A binder for this site on a cupin type-2 domain-containing protein from Pseudomonadota had to suit two kinds of surface at once. The target's strands placed an aromatic ring among acidic and basic side chains, while its loops and C-terminal tail mixed nonpolar groups with exposed backbone. Covering nonpolar surface is generally favorable, but polar groups that lose their water in the process need new partners.

Target sequence: MTDICTTSGKLLTPLPDASGGEVFTELLRRPGCRIERIVSHGQTTPQETPYLQAHDEWVMVLSGRARVVVHDQEVALAPGDDLLIPAHTPHWVSFTDLDHATVWLAIHLGEADAAV

Starting design, a 94-residue minibinder: STIRIMLPKISERGGVITMRLKVLVIDDAGKQHTYYANVYVAYNEGTDEILDMEVELEKPIEDPRVREAALRMTREQAELYHAWYTEKLRKARQ

A model of the two together, with the target as the first chain:
């Protein structure tokens, strides 16, 4: 996948069913940049084990509602809200809506190549 | 395929940290496959230096290239969690 062609699509419809677990869809991958859509439906991060990565992540909510704990502070995210999570920063998803899917756009910057 | 390593279960006993990490493989068709890796980290309790690390998949990943990448990424992720967890243990003892 060396060249990117012009494409268009819809990030909010149709959505995969996330009731049994979050669904991750890669939207774009370039050297040093990975962009994905995440669909959640009530999932949260276990309190004893955070998400933790060696690269920066910029995440935003496109639809639904979520809350994320970073540095012992809970940040509420509504559609249009974003959160930049620096490398080596433990974080937990403390809430995603139980009644509606929450759609996230996540941009991973400086990530070591994970494609196979 | 794309690989994500996340959401460990972590415990410690006698200078060995045991982790069970979720390994999510997203194939070229976009389908998600969940595996689990067990990681055993022997470390120096005084310095937190990693002395040895073993990684074992609970269920085999059939594609050897994906399996090799998953094991490498699991080791890298386990190093991050080791650093975080040992600091957490140190703070709990203060």
């Amino acid at each position: 996948m060396t060249d990117i062609c012009t494409t268009s699509g819809k990030l909010l419809t149709p959505l995969p069913d996330a009731s049994g677990g979050e669904v991750f869809t890669e939207l774009l991958r370039r050297p040093g940049c990975r962009i994905e859509r995440i669909v959640s439906h009530g999932q949260t991060t276990p309190q004893e084990t955070p998400y933790l990565q060696a690269h920066d992540e910029w995440v935003m909510v496109l639809s639904g509602r979520a809350r994320v704990v970073v540095h012992d502070q809970e940040v509420a995210l509504a559609p249009g809200d974003d959160l930049l999570i620096p490398a080596h920063t433990p974080h937990w998803v403390s809430f995603t809506d139980l009644d509606h899917a929450t759609v996230w756009l996540a941009i991973h910057l400086g990530e070591a190549d994970a494609a196979v | 395929s794309t690989i994500r390593i996340m959401l460990p279960k972590i415990s410690e006993r006698g200078g060995v940290i045991t982790m069970r990490l979720k390994v999510l493989v997203i194939d070229d068709a976009g389908k998600q496959h969940t595996y689990y890796a067990n990681v055993y980290v022997a470390y120096n309790e005084g310095t937190d230096e990693i002395l040895d690390m073993e990684v074992e998949l609970e269920k085999p990943i059939e594609d050897p290239r994906v399996r090799e990448a998953a094991l490498r990424m699991t080791r890298e992720q386990a190093e991050l969690y080791h650093a975080w967890y040992t600091e957490k243990l140190r703070k709990a003892r203060q």

The binder met the target with three strands and a helix, and each round was compared with the best design so far, called the reference. All structures and outcomes here reflect how a predictive model saw the interface, and none was measured in a laboratory.

Round 1 introduced R4P in the binder's first strand, where Arg4 lay against target Phe24 and formed a salt bridge with Glu36, close to the like charge of Arg34. Predicted binding was greatly reduced. The variant could not be placed on the target with confidence. Proline removes both the charge and the backbone NH, so it may have disturbed the strand as well as erasing the side-chain contacts.

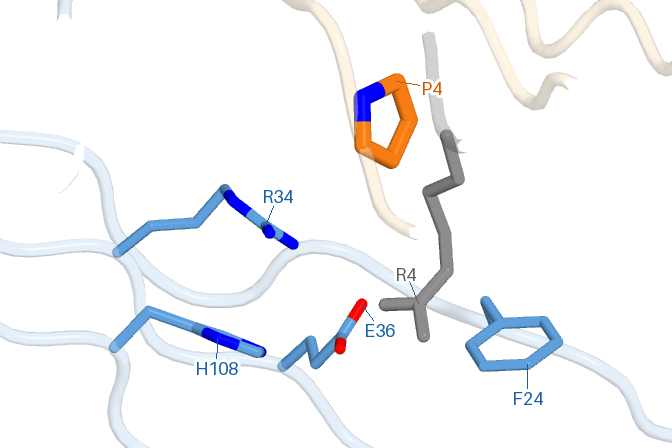
R4P near target Phe24, Arg34 and Glu36, with the old side chain in gray, the new one in orange and target residues in blue. Each close-up shows one of several predicted models, with close polar atoms joined by dashes; the text counts only contacts that most of the models share.

Round 2 made K9S farther along that strand, where Lys9 only grazed target Thr49. The variant was a better predicted binder and became the reference. Ser9 made just as little contact, but its neighbors shifted. Binder Leu7 left target Tyr51 for Thr49 and took over a backbone hydrogen bond to it from binder Pro8, while binder Met6 lost contact with target Phe24. The benefit may therefore have come indirectly, from how the strand settled.

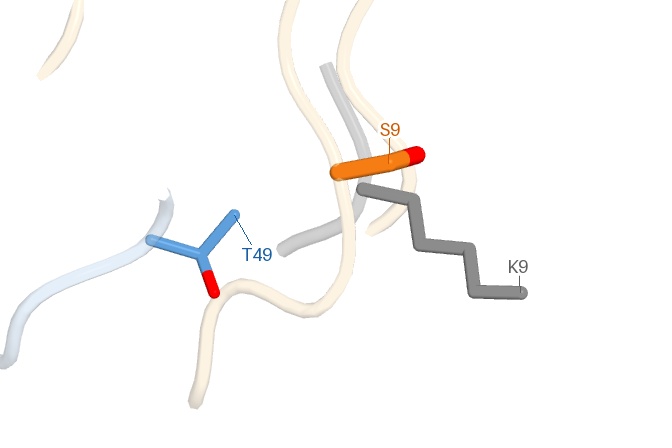
K9S beside target Thr49.

Round 3 paired R65I and V66T in the helix. Arg65 had brushed Val116 in the target's tail, and Val66 had packed against it. The pair scored below the reference. Ile65 remained at the fringe, and Thr66 had no stable contact. Replacing a valine methyl with a hydroxyl plausibly weakened a nonpolar contact, although the two mutations were not tested separately.

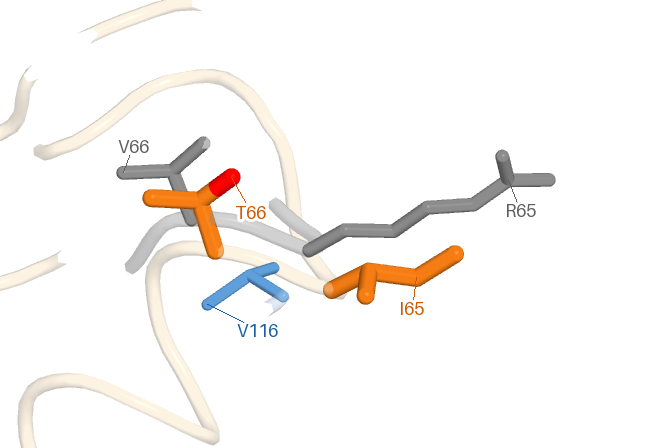
R65I and V66T near target Val116.

In round 4, T2K replaced a first-strand threonine that was hydrogen bonded to target Glu26. Predicted affinity was lower. Lys2 rested against Glu26 without forming a salt bridge, and binder Ser1 lost its backbone hydrogen bond with target Val116, although binder Gln32 gained contact with target Val23. Opposite charges do not guarantee a good pair, and the short hydroxyl side chain probably suited the geometry better.

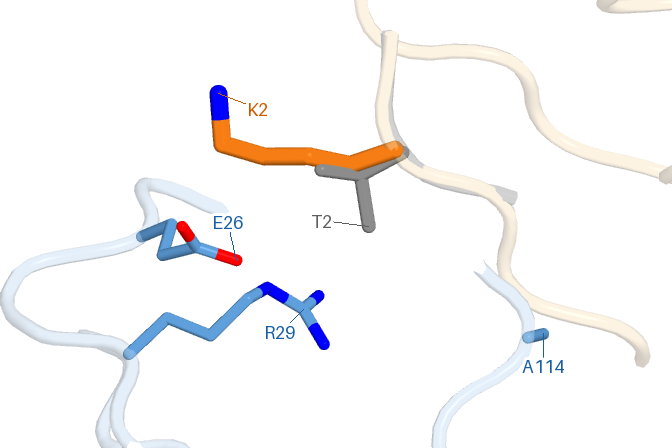
T2K with target Glu26, Arg29 and Ala114.

Round 5 combined S1N and T18S. Ser1 had bonded backbone to backbone with target Val116, whereas Thr18, in the second strand, had no lasting target contact. Predicted binding was essentially unchanged, and the reference was kept. Asn1 preserved the bond and Ser18 stayed out of the interface, consistent with neither side chain contributing much.

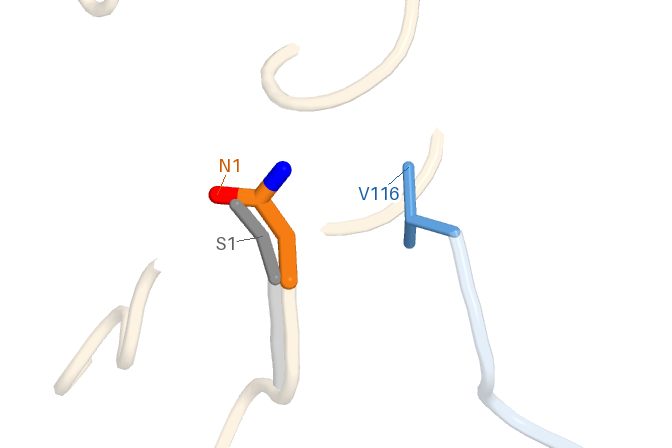
S1N next to target Val116.

Round 6 tested R4G, removing the binder side chain that touched target Phe24 and paired with Glu36. The result was a poorer predicted binder. Gly4 held no persistent contact with the target. The loss of both packing and the salt bridge is the likely cause, perhaps compounded by the flexibility that glycine brings to a strand.

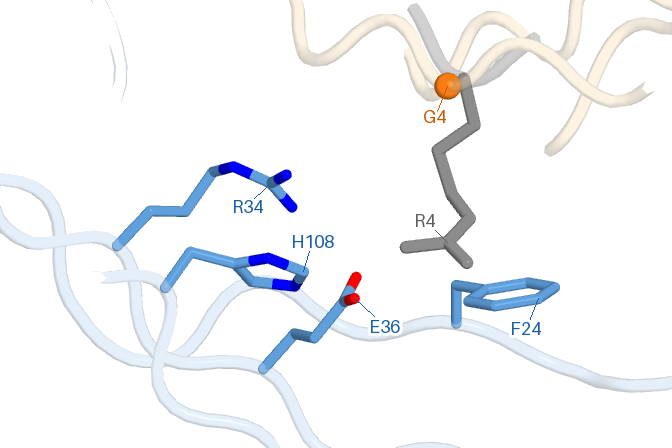
R4G facing target Phe24, Arg34, Glu36 and His108.

Round 7 brought together M6I in the first strand and W84Y in the helix. Met6 had rested on target Tyr51, and Trp84 on the target loop residues Pro50, Leu52 and Pro90. Predicted binding was reduced. Both new residues kept the same partners, so the contacts did not explain the decline, and neither mutation could be singled out.

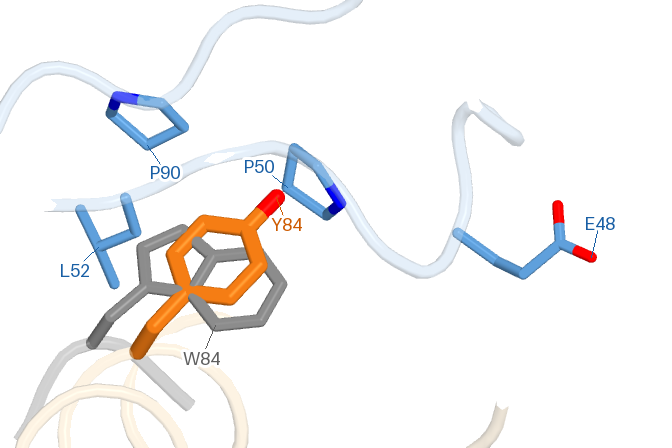
W84Y among target Pro50, Leu52 and Pro90.

Round 8 made R4Y and L7V. Arg4 had engaged target Phe24 and Glu36, while Leu7 had both packed against target Thr49 and made a backbone hydrogen bond to it. This variant scored far below the reference. Tyr4 touched target Phe24, Arg34 and Glu36 and hydrogen bonded to the latter two, but could not supply a salt bridge. Val7 kept only the backbone bond, and binder Ser1 lost its bond to target Val116. The new neutral contacts apparently did not make up for these losses, though the share due to each mutation was unknown.

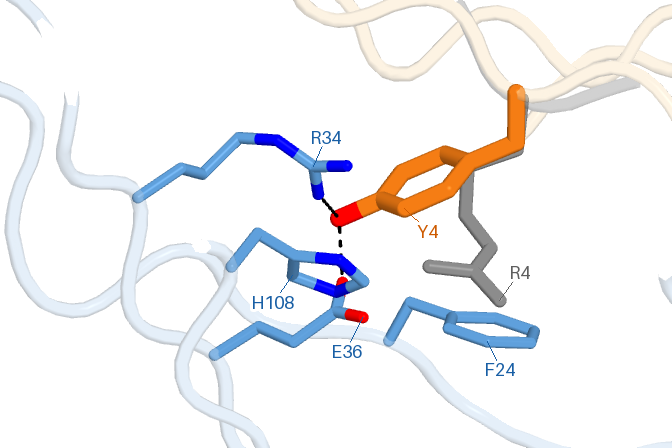
R4Y with target Phe24, Arg34 and Glu36.

In round 9, L7Y changed the leucine lying on target Thr49, and W84H changed the tryptophan spanning target Pro50, Leu52 and Pro90. Predicted affinity was lower. Tyr7 turned to target Thr45, Pro46 and Tyr51, while binder Pro8 regained its hold on Thr49 and binder Met6 again touched target Phe24. His84 no longer reached Pro50. The rearranged strand, the smaller ring or both could have been responsible.

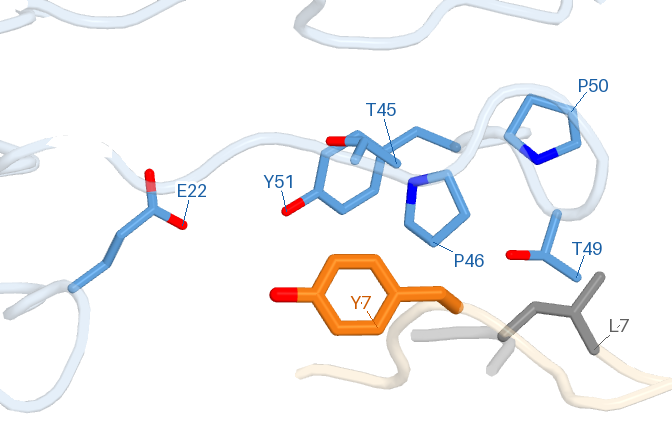
L7Y near target Thr45, Pro46, Thr49 and Tyr51.

Round 10 applied W84Q alone to the helix position that covered target Pro50, Leu52 and Pro90. The variant was a much poorer predicted binder. Gln84 retained Leu52 and Pro90 but lost Pro50. Proline rings pack well against aromatic faces, so a broad indole probably suited this patch far better than a flexible polar amide. The milder declines of the tyrosine and histidine variants fit that reading, although each carried a second mutation.

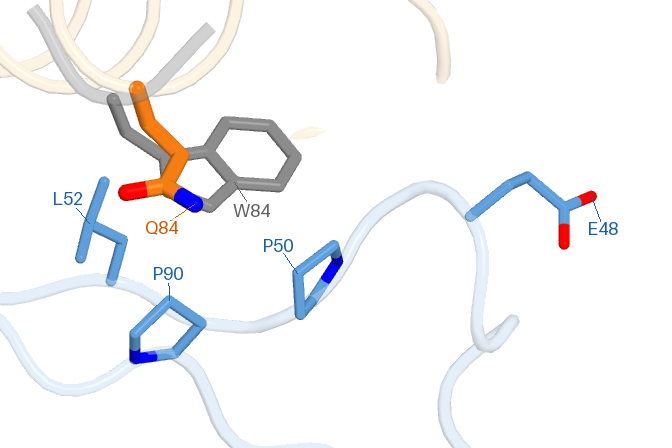
W84Q beside target Pro50, Leu52 and Pro90.

Round 11 joined S1N with P8V in the first strand. Ser1 had shared a backbone hydrogen bond with target Val116, and Pro8 had only skimmed target Thr49. Predicted binding was improved, and this design, which also carried K9S, became the reference. Asn1 made only faint contact with target Ala115 and Val116, Val8 scarcely met Thr49, and binder Leu7 lost its backbone bond to Thr49. These contacts did not account for the gain. Valine favors strand geometry far more than proline does, and S1N had made little difference alongside T18S, but P8V was never tested alone, so the credit belongs to the pair.

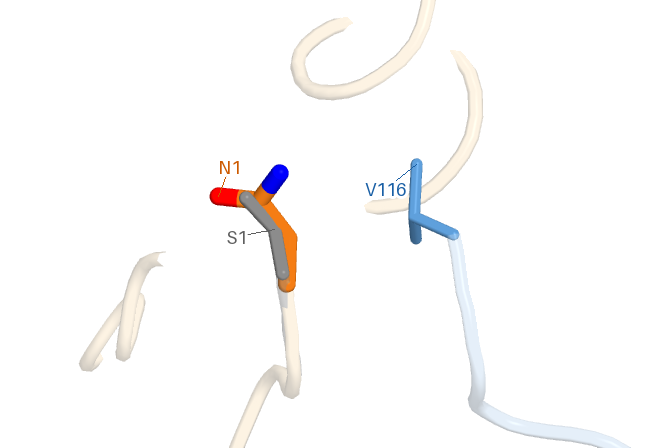
S1N shown with target Val116.

Round 12 tried R4P in the new reference, where Arg4 still lay on target Phe24 and paired with Glu36. The variant scored below the reference. Pro4 made no sustained contact with the target, which suggested that the arginine's interactions, and perhaps a regular backbone at this position, mattered in this background too.

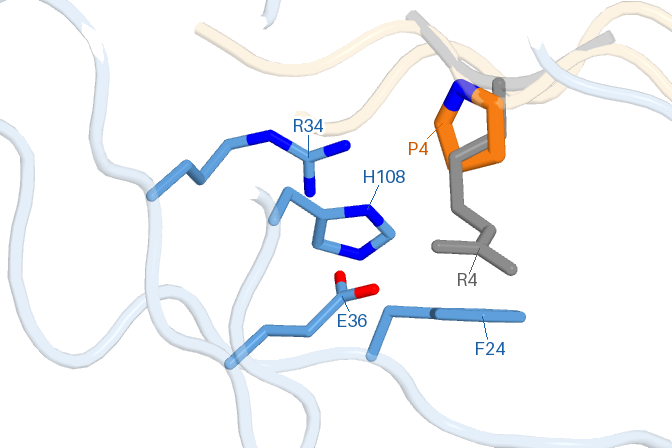
R4P opposite target Phe24, Arg34, Glu36 and His108.

Round 13 combined L7Q in the first strand with M73L in the helix. Leu7 had packed against target Thr49, and Met73 against Ala114 in the target's tail. Predicted affinity was much lower. Gln7 still touched Thr49, Leu73 hardly reached Ala114, and binder Thr2 gained a hydrogen bond to target Arg29. A more polar position 7 or a shorter reach at position 73 may have contributed, but these modest contact changes left the size of the drop unexplained.

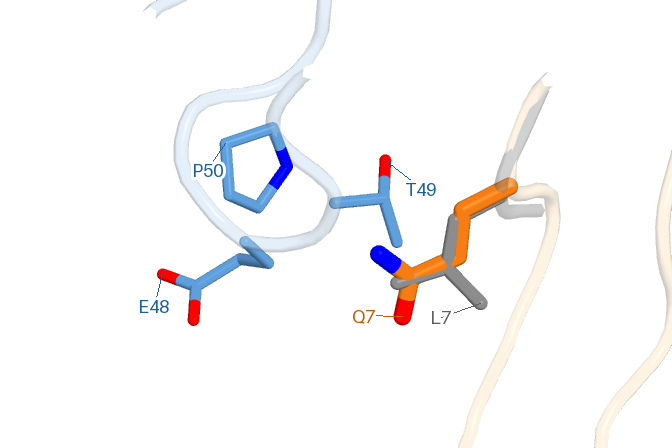
L7Q alongside target Glu48, Thr49 and Pro50.

Round 14 made I26V in the second strand and A69L in the helix. Ile26 had leaned on target Phe24, and Ala69 on target Val116. Predicted binding was about the same, and neither mutation was carried forward. Val26 nearly lost Phe24, whereas Leu69 spread across target Ala114, Ala115 and Val116. Binder Ile3 and Arg72 gained hydrogen bonds to the backbone of target Ala114 and Asp113, respectively, while binder Thr2 lost its bond to target Glu26. Gains along the tail may have offset losses on the target's strands.

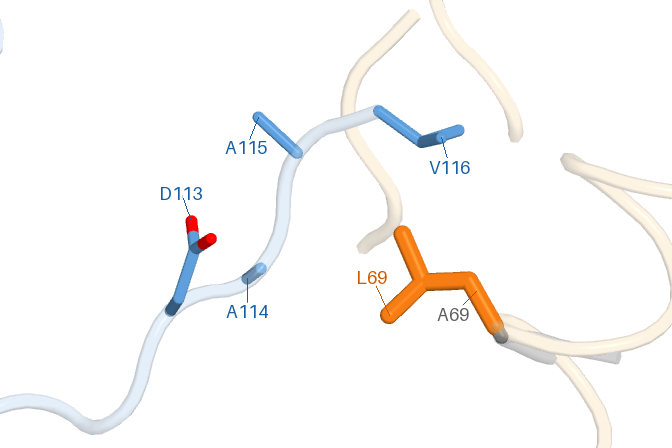
A69L with target Asp113, Ala114, Ala115 and Val116.

In round 15, L24K altered a second-strand leucine that sat against target Phe24, and A69G altered the alanine touching target Val116. Predicted binding was reduced. Lys24 made only marginal contact with Phe24, and Gly69 had no stable partner. Binder Gln32 also lost its hydrogen bonds to the backbone of target Glu22 and Phe24, although binder Thr2 gained one to target Arg29. Both mutations removed nonpolar packing, and glycine tends to destabilize helices, so either could have caused the decline.

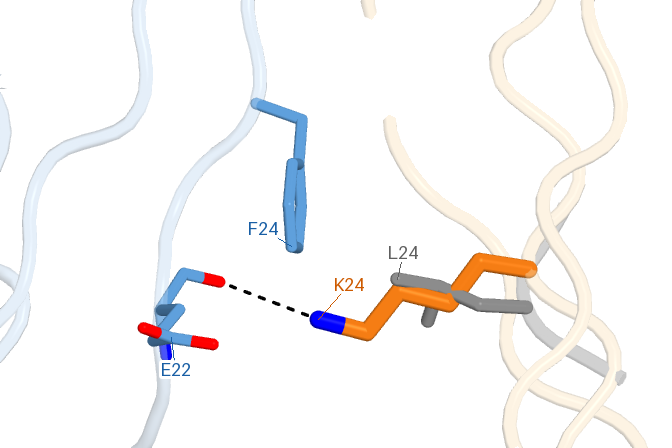
L24K near target Glu22 and Phe24.

Round 16 paired S9E with M73K. Ser9 had lightly touched target Thr49, and Met73 had packed against target Ala114. The variant scored about level with the reference and was not adopted. Glu9 remained peripheral, Lys73 formed a salt bridge with target Glu111, and binder Leu7 recovered its backbone bond to Thr49. Exposed ion pairs compete with water, so this one may have been worth little more than the packing it replaced.

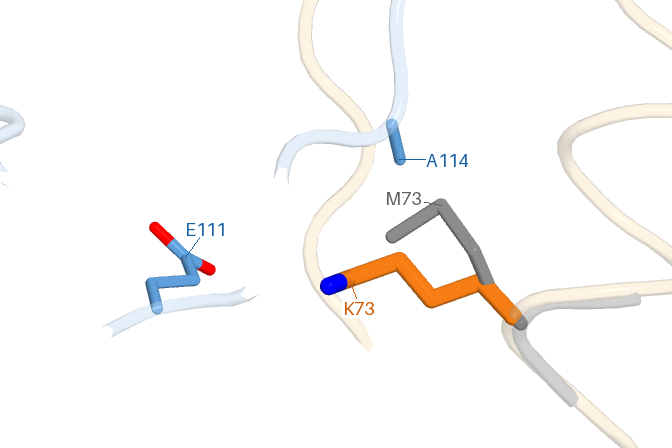
M73K with target Glu111 and Ala114.

The best design overall was the reference established in round 11, carrying S1N, P8V and K9S. It was a far better predicted binder than the starting design, and its interface was modelled with confidence.

Final sequence: NTIRIMLVSISERGGVITMRLKVLVIDDAGKQHTYYANVYVAYNEGTDEILDMEVELEKPIEDPRVREAALRMTREQAELYHAWYTEKLRKARQ

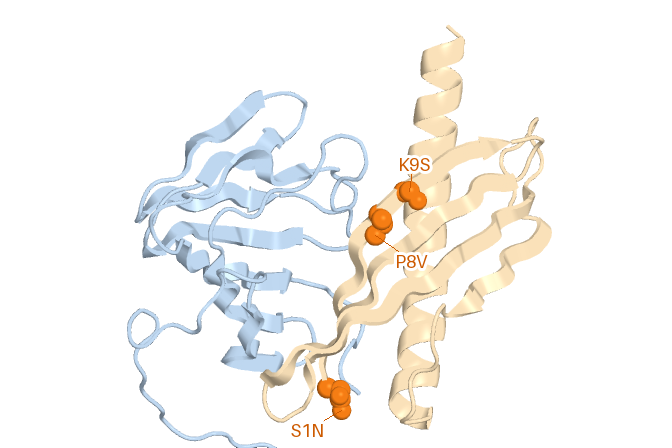
The whole final complex, with the target in pale blue, the binder in pale orange and the side chains changed by S1N, P8V and K9S as orange spheres.

Taken together, the predictions favored a binder that held two patches of this target. On the target's strands, they favored arginine at binder position 4, long enough to lie on Phe24 and charged to pair with Glu36. Around it, the best design kept nonpolar Leu24 and Ile26 against target Phe24, the small polar Thr2 at target Glu26, and Gln32 bonded to the target backbone. On the loops, the predictions favored a large aromatic side chain at binder position 84, with tryptophan covering target Pro50, Leu52 and Pro90. Binder Gln77, Leu80 and Tyr81 also met this region but were never varied.

Paired mutations gave weaker support for keeping binder Met6 and Leu7 near target Tyr51 and Thr49, and nonpolar side chains at binder positions 66 and 69 facing the tail. The predicted gains came at the edges of the interface, with serine at position 9 and with asparagine and valine together at positions 1 and 8. The predictions argued against proline or glycine at position 4, lysine at position 2 and a smaller, more polar residue at position 84, and they did not reward new hydrogen bonds or salt bridges gained at the expense of existing contacts.